# Fitting a minibinder to a clostridial sigma factor

The chemical problem at this site was to cover greasy side chains while accommodating the charged and polar groups scattered among them. The target was a Clostridium sigma factor, or a domain of one, and its largely helical surface offered leucine, isoleucine and phenylalanine side by side with arginine, lysine and asparagine.

Target sequence: MDFDYIESLVCKCKNGDMISKEKLANEFRPLIINISNRTFIDGYDRNDLKNECYQSLFKCVSLYNLEKHKFVAYATNAIKNNINDLIKHVRTRSSTNGDDALSLHADVE

Starting binder, 74 residues: MSILELMDLLDKVEEDKYDEQIEKIAKLIKKDMGLDEEEKEDMVKFVKMMMYAQFGDEKIAKEAAKIVKEVLFN

In the starting model, the binder's helix 1 lay along the target's Ile35, Arg38 and Lys80, while helix 3 ran from the target's Arg38 across Leu31 to Phe3 and Val72. All structures and effects on binding described here were computed, and none was measured. Each design was made from the current lead, the best so far, and compared with it.

## The binder's contacts around target Lys80 and Arg38

The first design carried D11Q in helix 1 and was favored by the calculation, so it became the current lead. The binder's Asp11 had formed a salt bridge with the target's Lys80, whereas glutamine hydrogen-bonded to both Lys80 and the target's Asn77. A longer amide that can donate and accept hydrogen bonds may have suited this mixed pair better than a short acid.

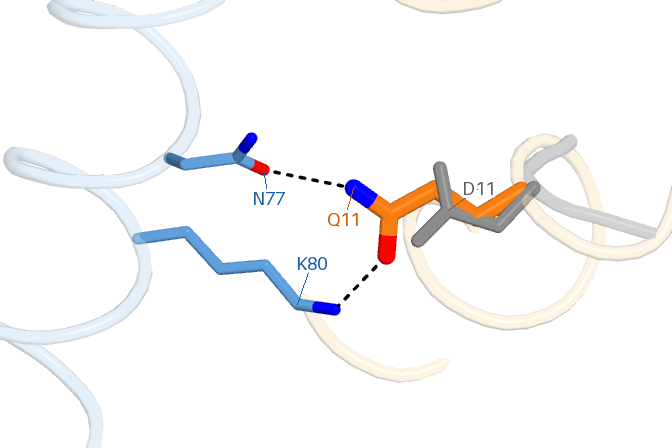
D11Q beside target Asn77 and Lys80, with the old side chain in gray, the new one in orange and target residues in blue. Only one of the repeated predictions is pictured each time, with dashes for its possible hydrogen bonds; some don't hold up in repeat predictions, and the text doesn't count them.

The calculation disfavored I3F, also in helix 1. Phenylalanine met the same target residues as isoleucine, namely Asn34, Ile35 and Arg38, but the binder's Asp42 and Phe46 lost their contacts with Asn34. The bulkier ring may have nudged helix 3 out of position.

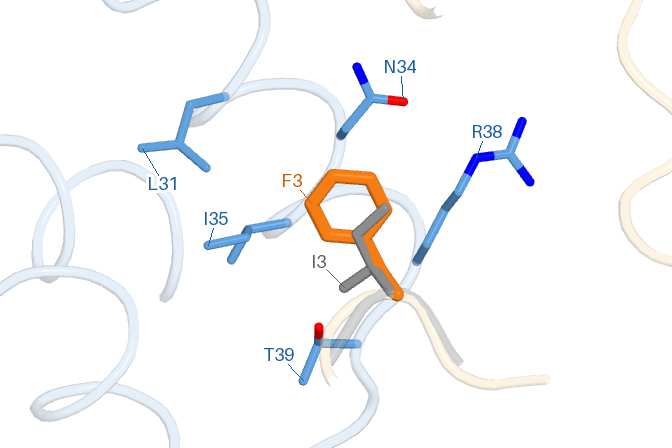
I3F among target Leu31, Asn34, Ile35, Arg38 and Thr39.

A design combining E39Q in helix 3 with E58K in helix 4 was disfavored. Neutralizing the binder's Glu39 reduced a salt bridge with the target's Arg38 to a glancing contact, while position 58 only brushed the target's N-terminus before and after. The lost ion pair was a plausible cause, though the two substitutions could not be separated.

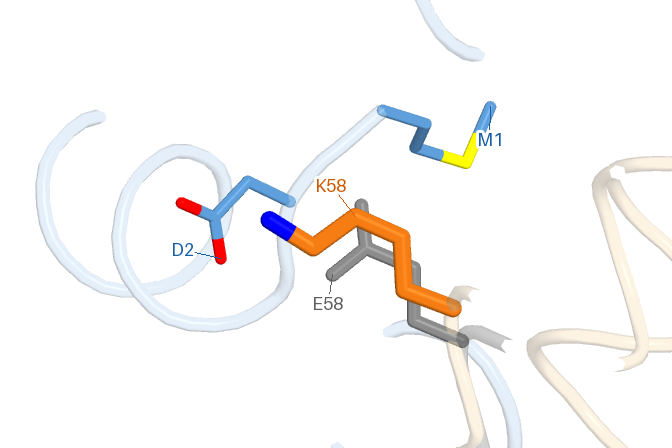
E58K near target Met1 and Asp2.

M33F, in helix 2, was favored and joined D11Q in the current lead. Both methionine and phenylalanine rested against the target's Arg38, so the contacts alone did not explain the gain. An aromatic face can engage a guanidinium group through a cation–π interaction, which may have helped.

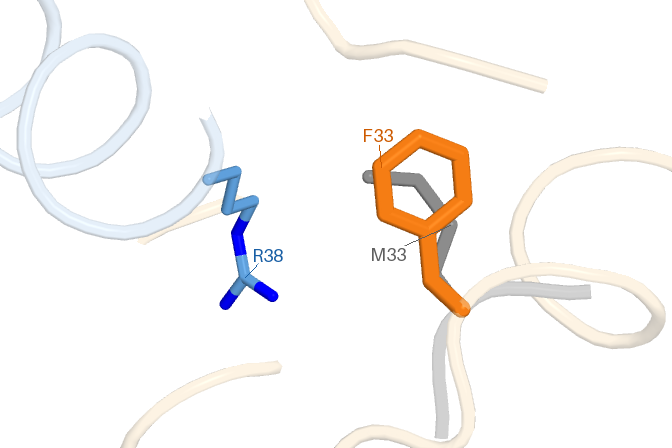
M33F next to target Arg38.

## Helices 1 and 3 and the target's N-terminus

Pairing Y52W in helix 3 with E58R gave a design that the calculation strongly disfavored. The binder's Tyr52 had lain against the target's Met1, Asp2, Phe3 and Val72 and hydrogen-bonded to the N-terminal backbone. Tryptophan lost that bonding and the Val72 contact, while Arg58 stayed at the margin. The larger ring perhaps fitted poorly, but the charge reversal could also have contributed.

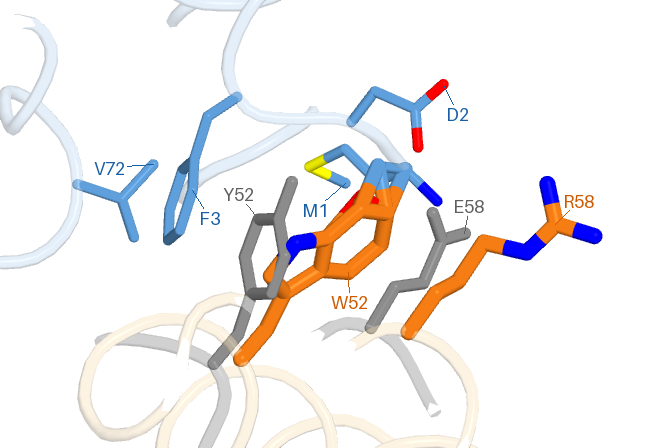
Y52W and E58R with target Met1, Asp2, Phe3 and Val72.

Y52G on its own was also heavily disfavored. Of the tyrosine's contacts, only a faint touch on the target's Phe3 remained. Glycine probably left this hydrophobic patch uncovered, and its flexibility tends to destabilize helices as well.

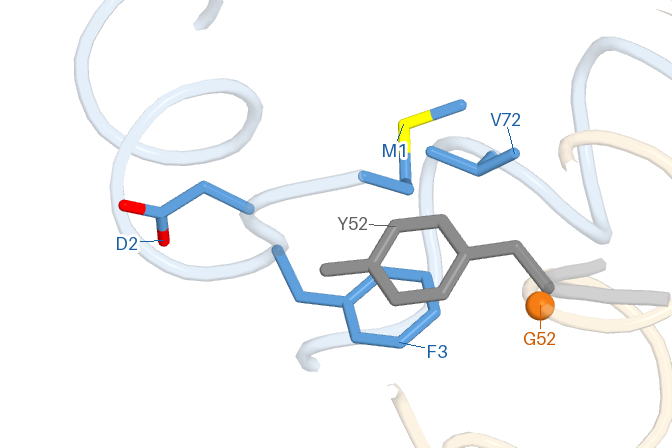
Y52G facing target Met1, Asp2, Phe3 and Val72.

The substitution I3A was disfavored by the calculation. Alanine still reached the target's Ile35 and Arg38, even gaining a backbone hydrogen bond with the latter, but both it and the binder's Asp42 lost their hold on the target's Asn34. Since a larger and a smaller residue had each fared worse, isoleucine appeared to have the appropriate bulk.

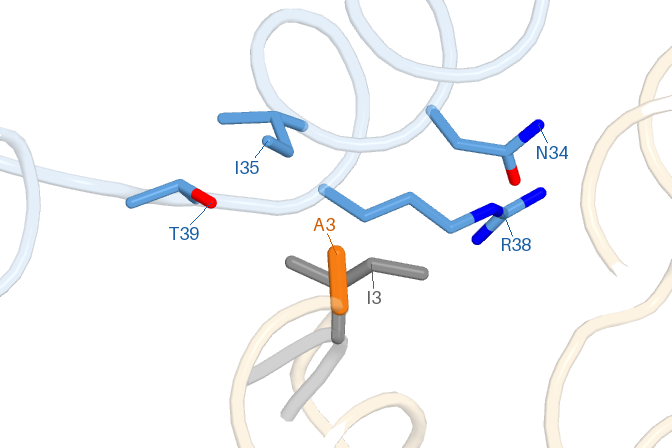
I3A beside target Asn34, Ile35, Arg38 and Thr39.

L4V in helix 1 and K48E in helix 3 were favored together, and both passed into the current lead. The binder's Leu4 had leaned on the target's Ile83, whereas valine only grazed Ile87. The binder's Lys48 had hardly reached the target's Met1, but glutamate hydrogen-bonded to its backbone and lay against Met1 and Phe3. The binder's Glu58 also met Phe3, although its Gln11 lost the bond to the target's Asn77. The new contacts suggested a role for Glu48, but neither substitution was tested alone.

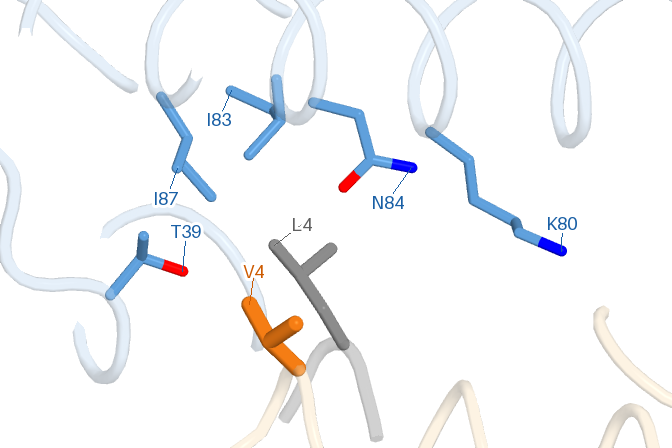
L4V near target Lys80, Ile83, Asn84 and Ile87.

## The loop before helix 3 and the hydrophobic center

The calculation disfavored G34D with L35M, both in the binder's loop before helix 3. Position 34 made no lasting contact with the target as either residue, while methionine pressed more closely on the target's Arg38 than leucine had. Added contact was thus no guarantee of better predicted binding.

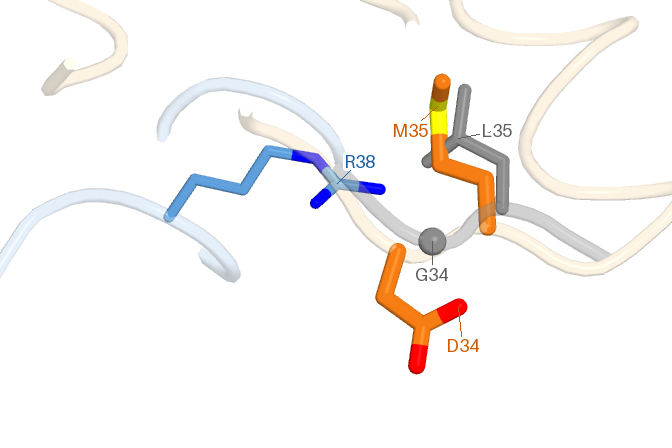
G34D and L35M near target Arg38.

Made alone, L35M was again disfavored. Leucine and methionine each merely skimmed the target's Arg38, so the interface offered no clear explanation. Leucine may have been better at supporting the binder's own loop.

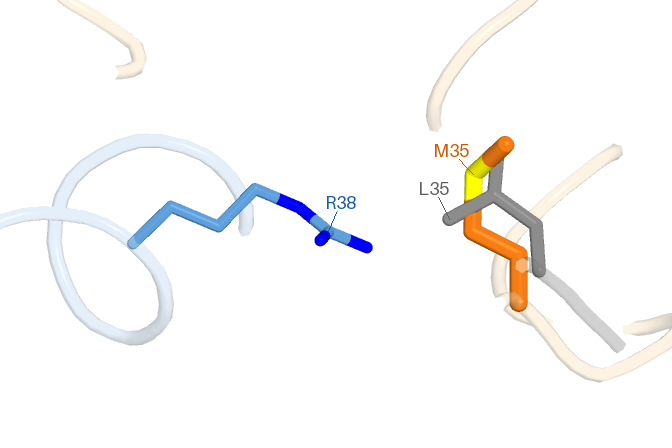
L35M beside target Arg38.

F46A, in the middle of helix 3, was disfavored too. Alanine kept the contacts with the target's Leu31 and Asn34, and the binder's Met50 and Met43, respectively, also came to touch those residues. A methyl group buries far less surface than a phenyl ring, and the neighbors apparently could not make up the difference.

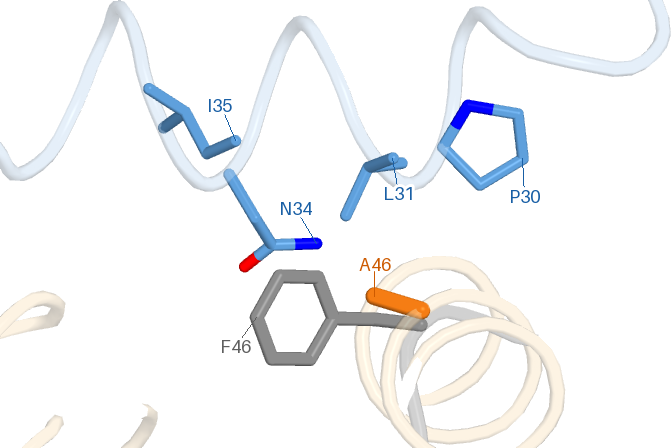
F46A over target Pro30, Leu31, Asn34 and Ile35.

When L35M was combined with K62E in helix 4, the calculation disfavored the design. The binder's Lys62 had hydrogen-bonded to the backbone of the target's Met1, which glutamate scarcely reached. Met35 remained marginal, and the binder's Glu39 lost its salt bridge to the target's Arg38. Because L35M carried a penalty by itself, the effect of K62E remained uncertain.

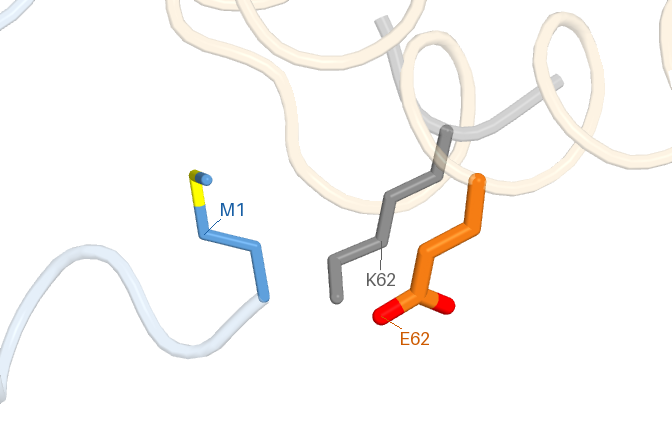
K62E near target Met1.

M49G in helix 3 was strongly disfavored. The binder's Met49 had nestled among the target's Met1, Phe28, Leu31 and Val72, and with glycine the complex could no longer be modelled with confidence. The long, pliable side chain probably served as a central hydrophobic anchor, though glycine may also have weakened the helix.

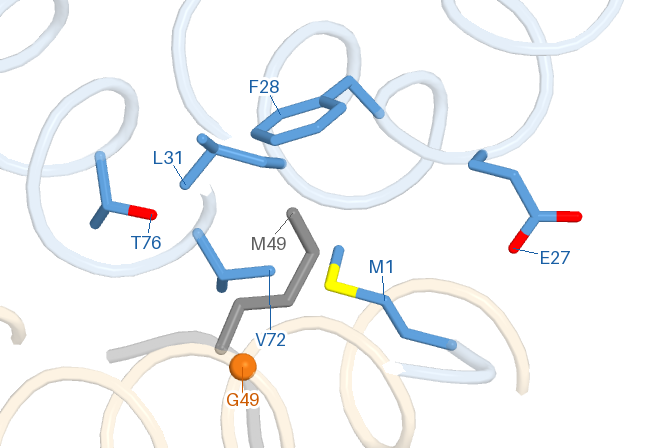
M49G amid target Met1, Phe28, Leu31, Val72 and Thr76.

## The periphery and the patch around target Phe3

D19E, in helix 2, was neither favored nor disfavored, and the current lead was kept. Neither acid made persistent contact with the target. A new backbone hydrogen bond from the binder's Gly56 to the target's Lys70 brought no evident benefit.

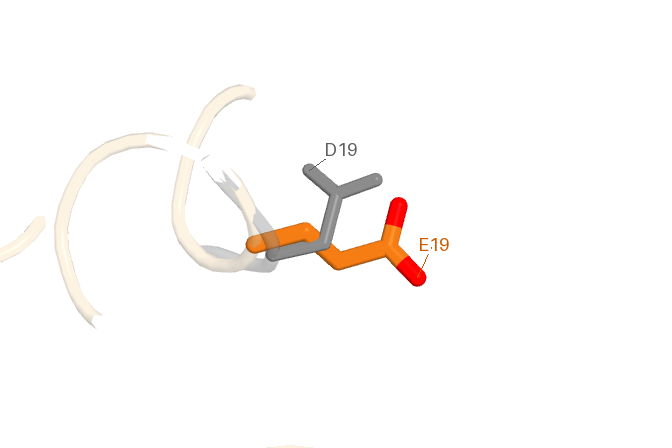
D19E, with no target residue close enough to be drawn.

The calculation was likewise indifferent to Y52F, which was not carried forward. In the current lead, the binder's Tyr52 now sat against the target's Phe3, Lys70 and Val72, without its earlier backbone hydrogen bonds. Phenylalanine kept Phe3 and Val72 and exchanged Lys70 for Ala73. The ring therefore seemed to matter more than the hydroxyl.

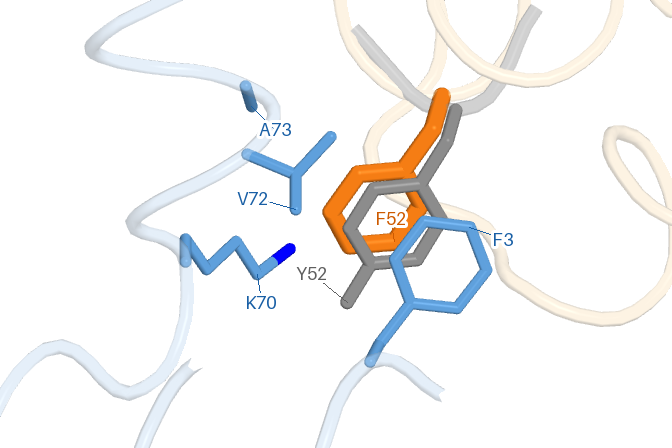
Y52F among target Phe3, Lys70, Val72 and Ala73.

A design with E38D and Y52I, both in helix 3, was sharply disfavored. Shortening the binder's Glu38 removed only a tenuous contact with the target's Arg29. Isoleucine touched the target's Met1 and Val72 but left Phe3, and the binder's Glu48 lost its contacts with Met1 and Phe3. A branched side chain probably could not replace the flat ring, although E38D was not excluded as a cause.

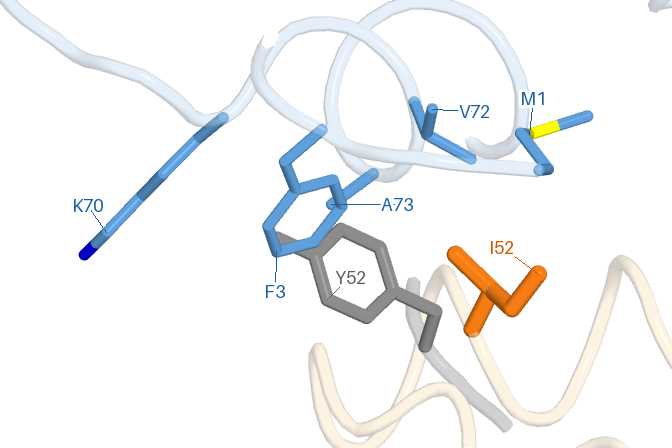
Y52I near target Met1, Phe3, Lys70, Val72 and Ala73.

L35M together with K59E in helix 4 was disfavored by the calculation. Position 59 stayed clear of the target, and position 35 still made only slight contact with the target's Arg38. The binder's Glu38 gained a salt bridge to the target's Arg29 as its Glu39 lost the one to Arg38. L35M alone could have accounted for the result.

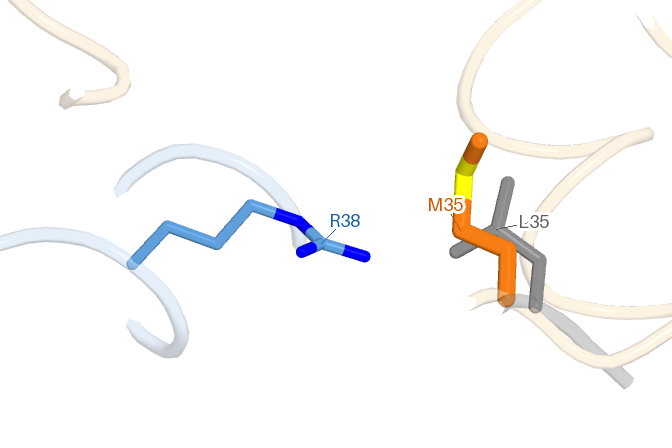
L35M adjacent to target Arg38.

The calculation strongly disfavored E39F with Y52H. Phenylalanine lay against the target's Arg38 but could not form a salt bridge. The smaller, more polar histidine retained only the target's Phe3, and the binder's Glu48 again came away from the target's N-terminus. Both ends of helix 3 had changed, so neither substitution could be singled out.

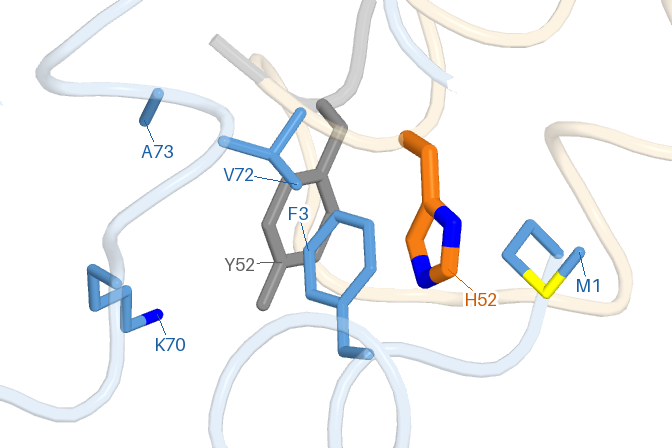
Y52H beside target Met1, Phe3, Lys70, Val72 and Ala73.

E48R was disfavored by a wide margin. Arginine only brushed the target's Met1, giving up the glutamate's backbone hydrogen bond and its contact with the target's Phe3, which the binder's Glu58 also lost. Lysine had been similarly detached here, suggesting that the backbone amides and free amino group at the start of the modelled target chain suited an acidic partner at position 48.

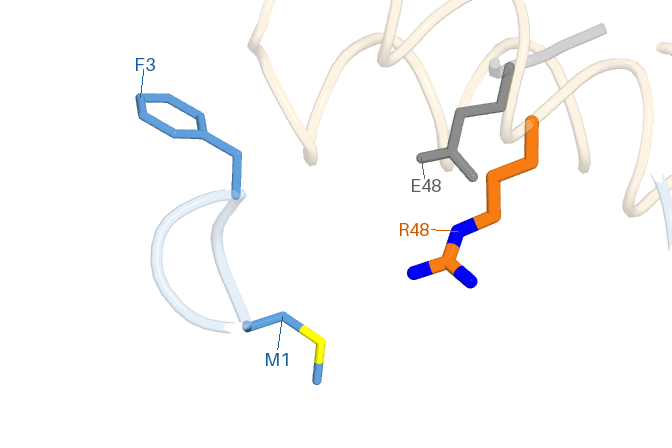
E48R near target Met1 and Phe3.

## What this target wants from a binder

The best design overall carried L4V, D11Q, M33F and K48E. The calculation favored it greatly over the starting binder and gave it a confidently predicted interface.

Final binder: MSIVELMDLLQKVEEDKYDEQIEKIAKLIKKDFGLDEEEKEDMVKFVEMMMYAQFGDEKIAKEAAKIVKEVLFN

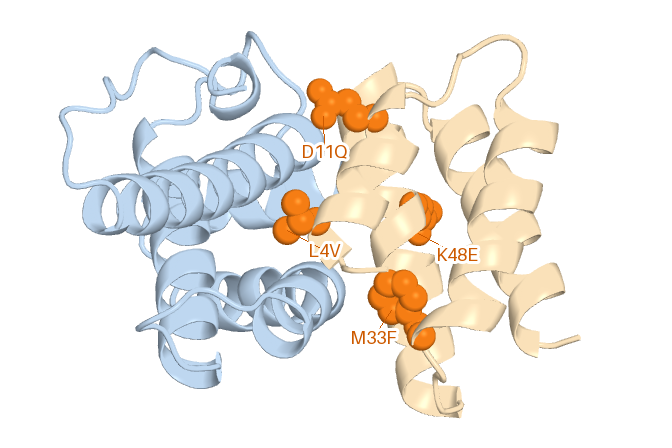
The final complex, with the target in pale blue, the binder in pale orange and side chains that differ from the start as orange spheres.

The predictions favored a hydrophobic stripe along the binder's helix 3: a large side chain at 46 over the target's Leu31, methionine at 49 against Phe28 and Val72, and a six-membered aromatic ring, tyrosine or phenylalanine, at 52 against Phe3. Near the target's Arg38, they favored a medium-sized isoleucine at binder position 3, phenylalanine at 33 and leucine at 35.

Around that core, the calculation preferred glutamine at binder position 11, facing the target's Lys80, and glutamate at 48, facing its N-terminus. The binder's Glu39 and Lys62 also seemed worth keeping, though they were only ever changed alongside other residues. Its Asp42 paired with the target's Arg29 but was never varied.

The clearest things to avoid, by these predictions, were glycine at binder position 49 or 52 and arginine at 48, followed by alanine at 46, a much larger or smaller residue at 3, and methionine at 35. Tryptophan, isoleucine and histidine at 52 were also suspect, each having appeared only in a strongly disfavored pair of substitutions.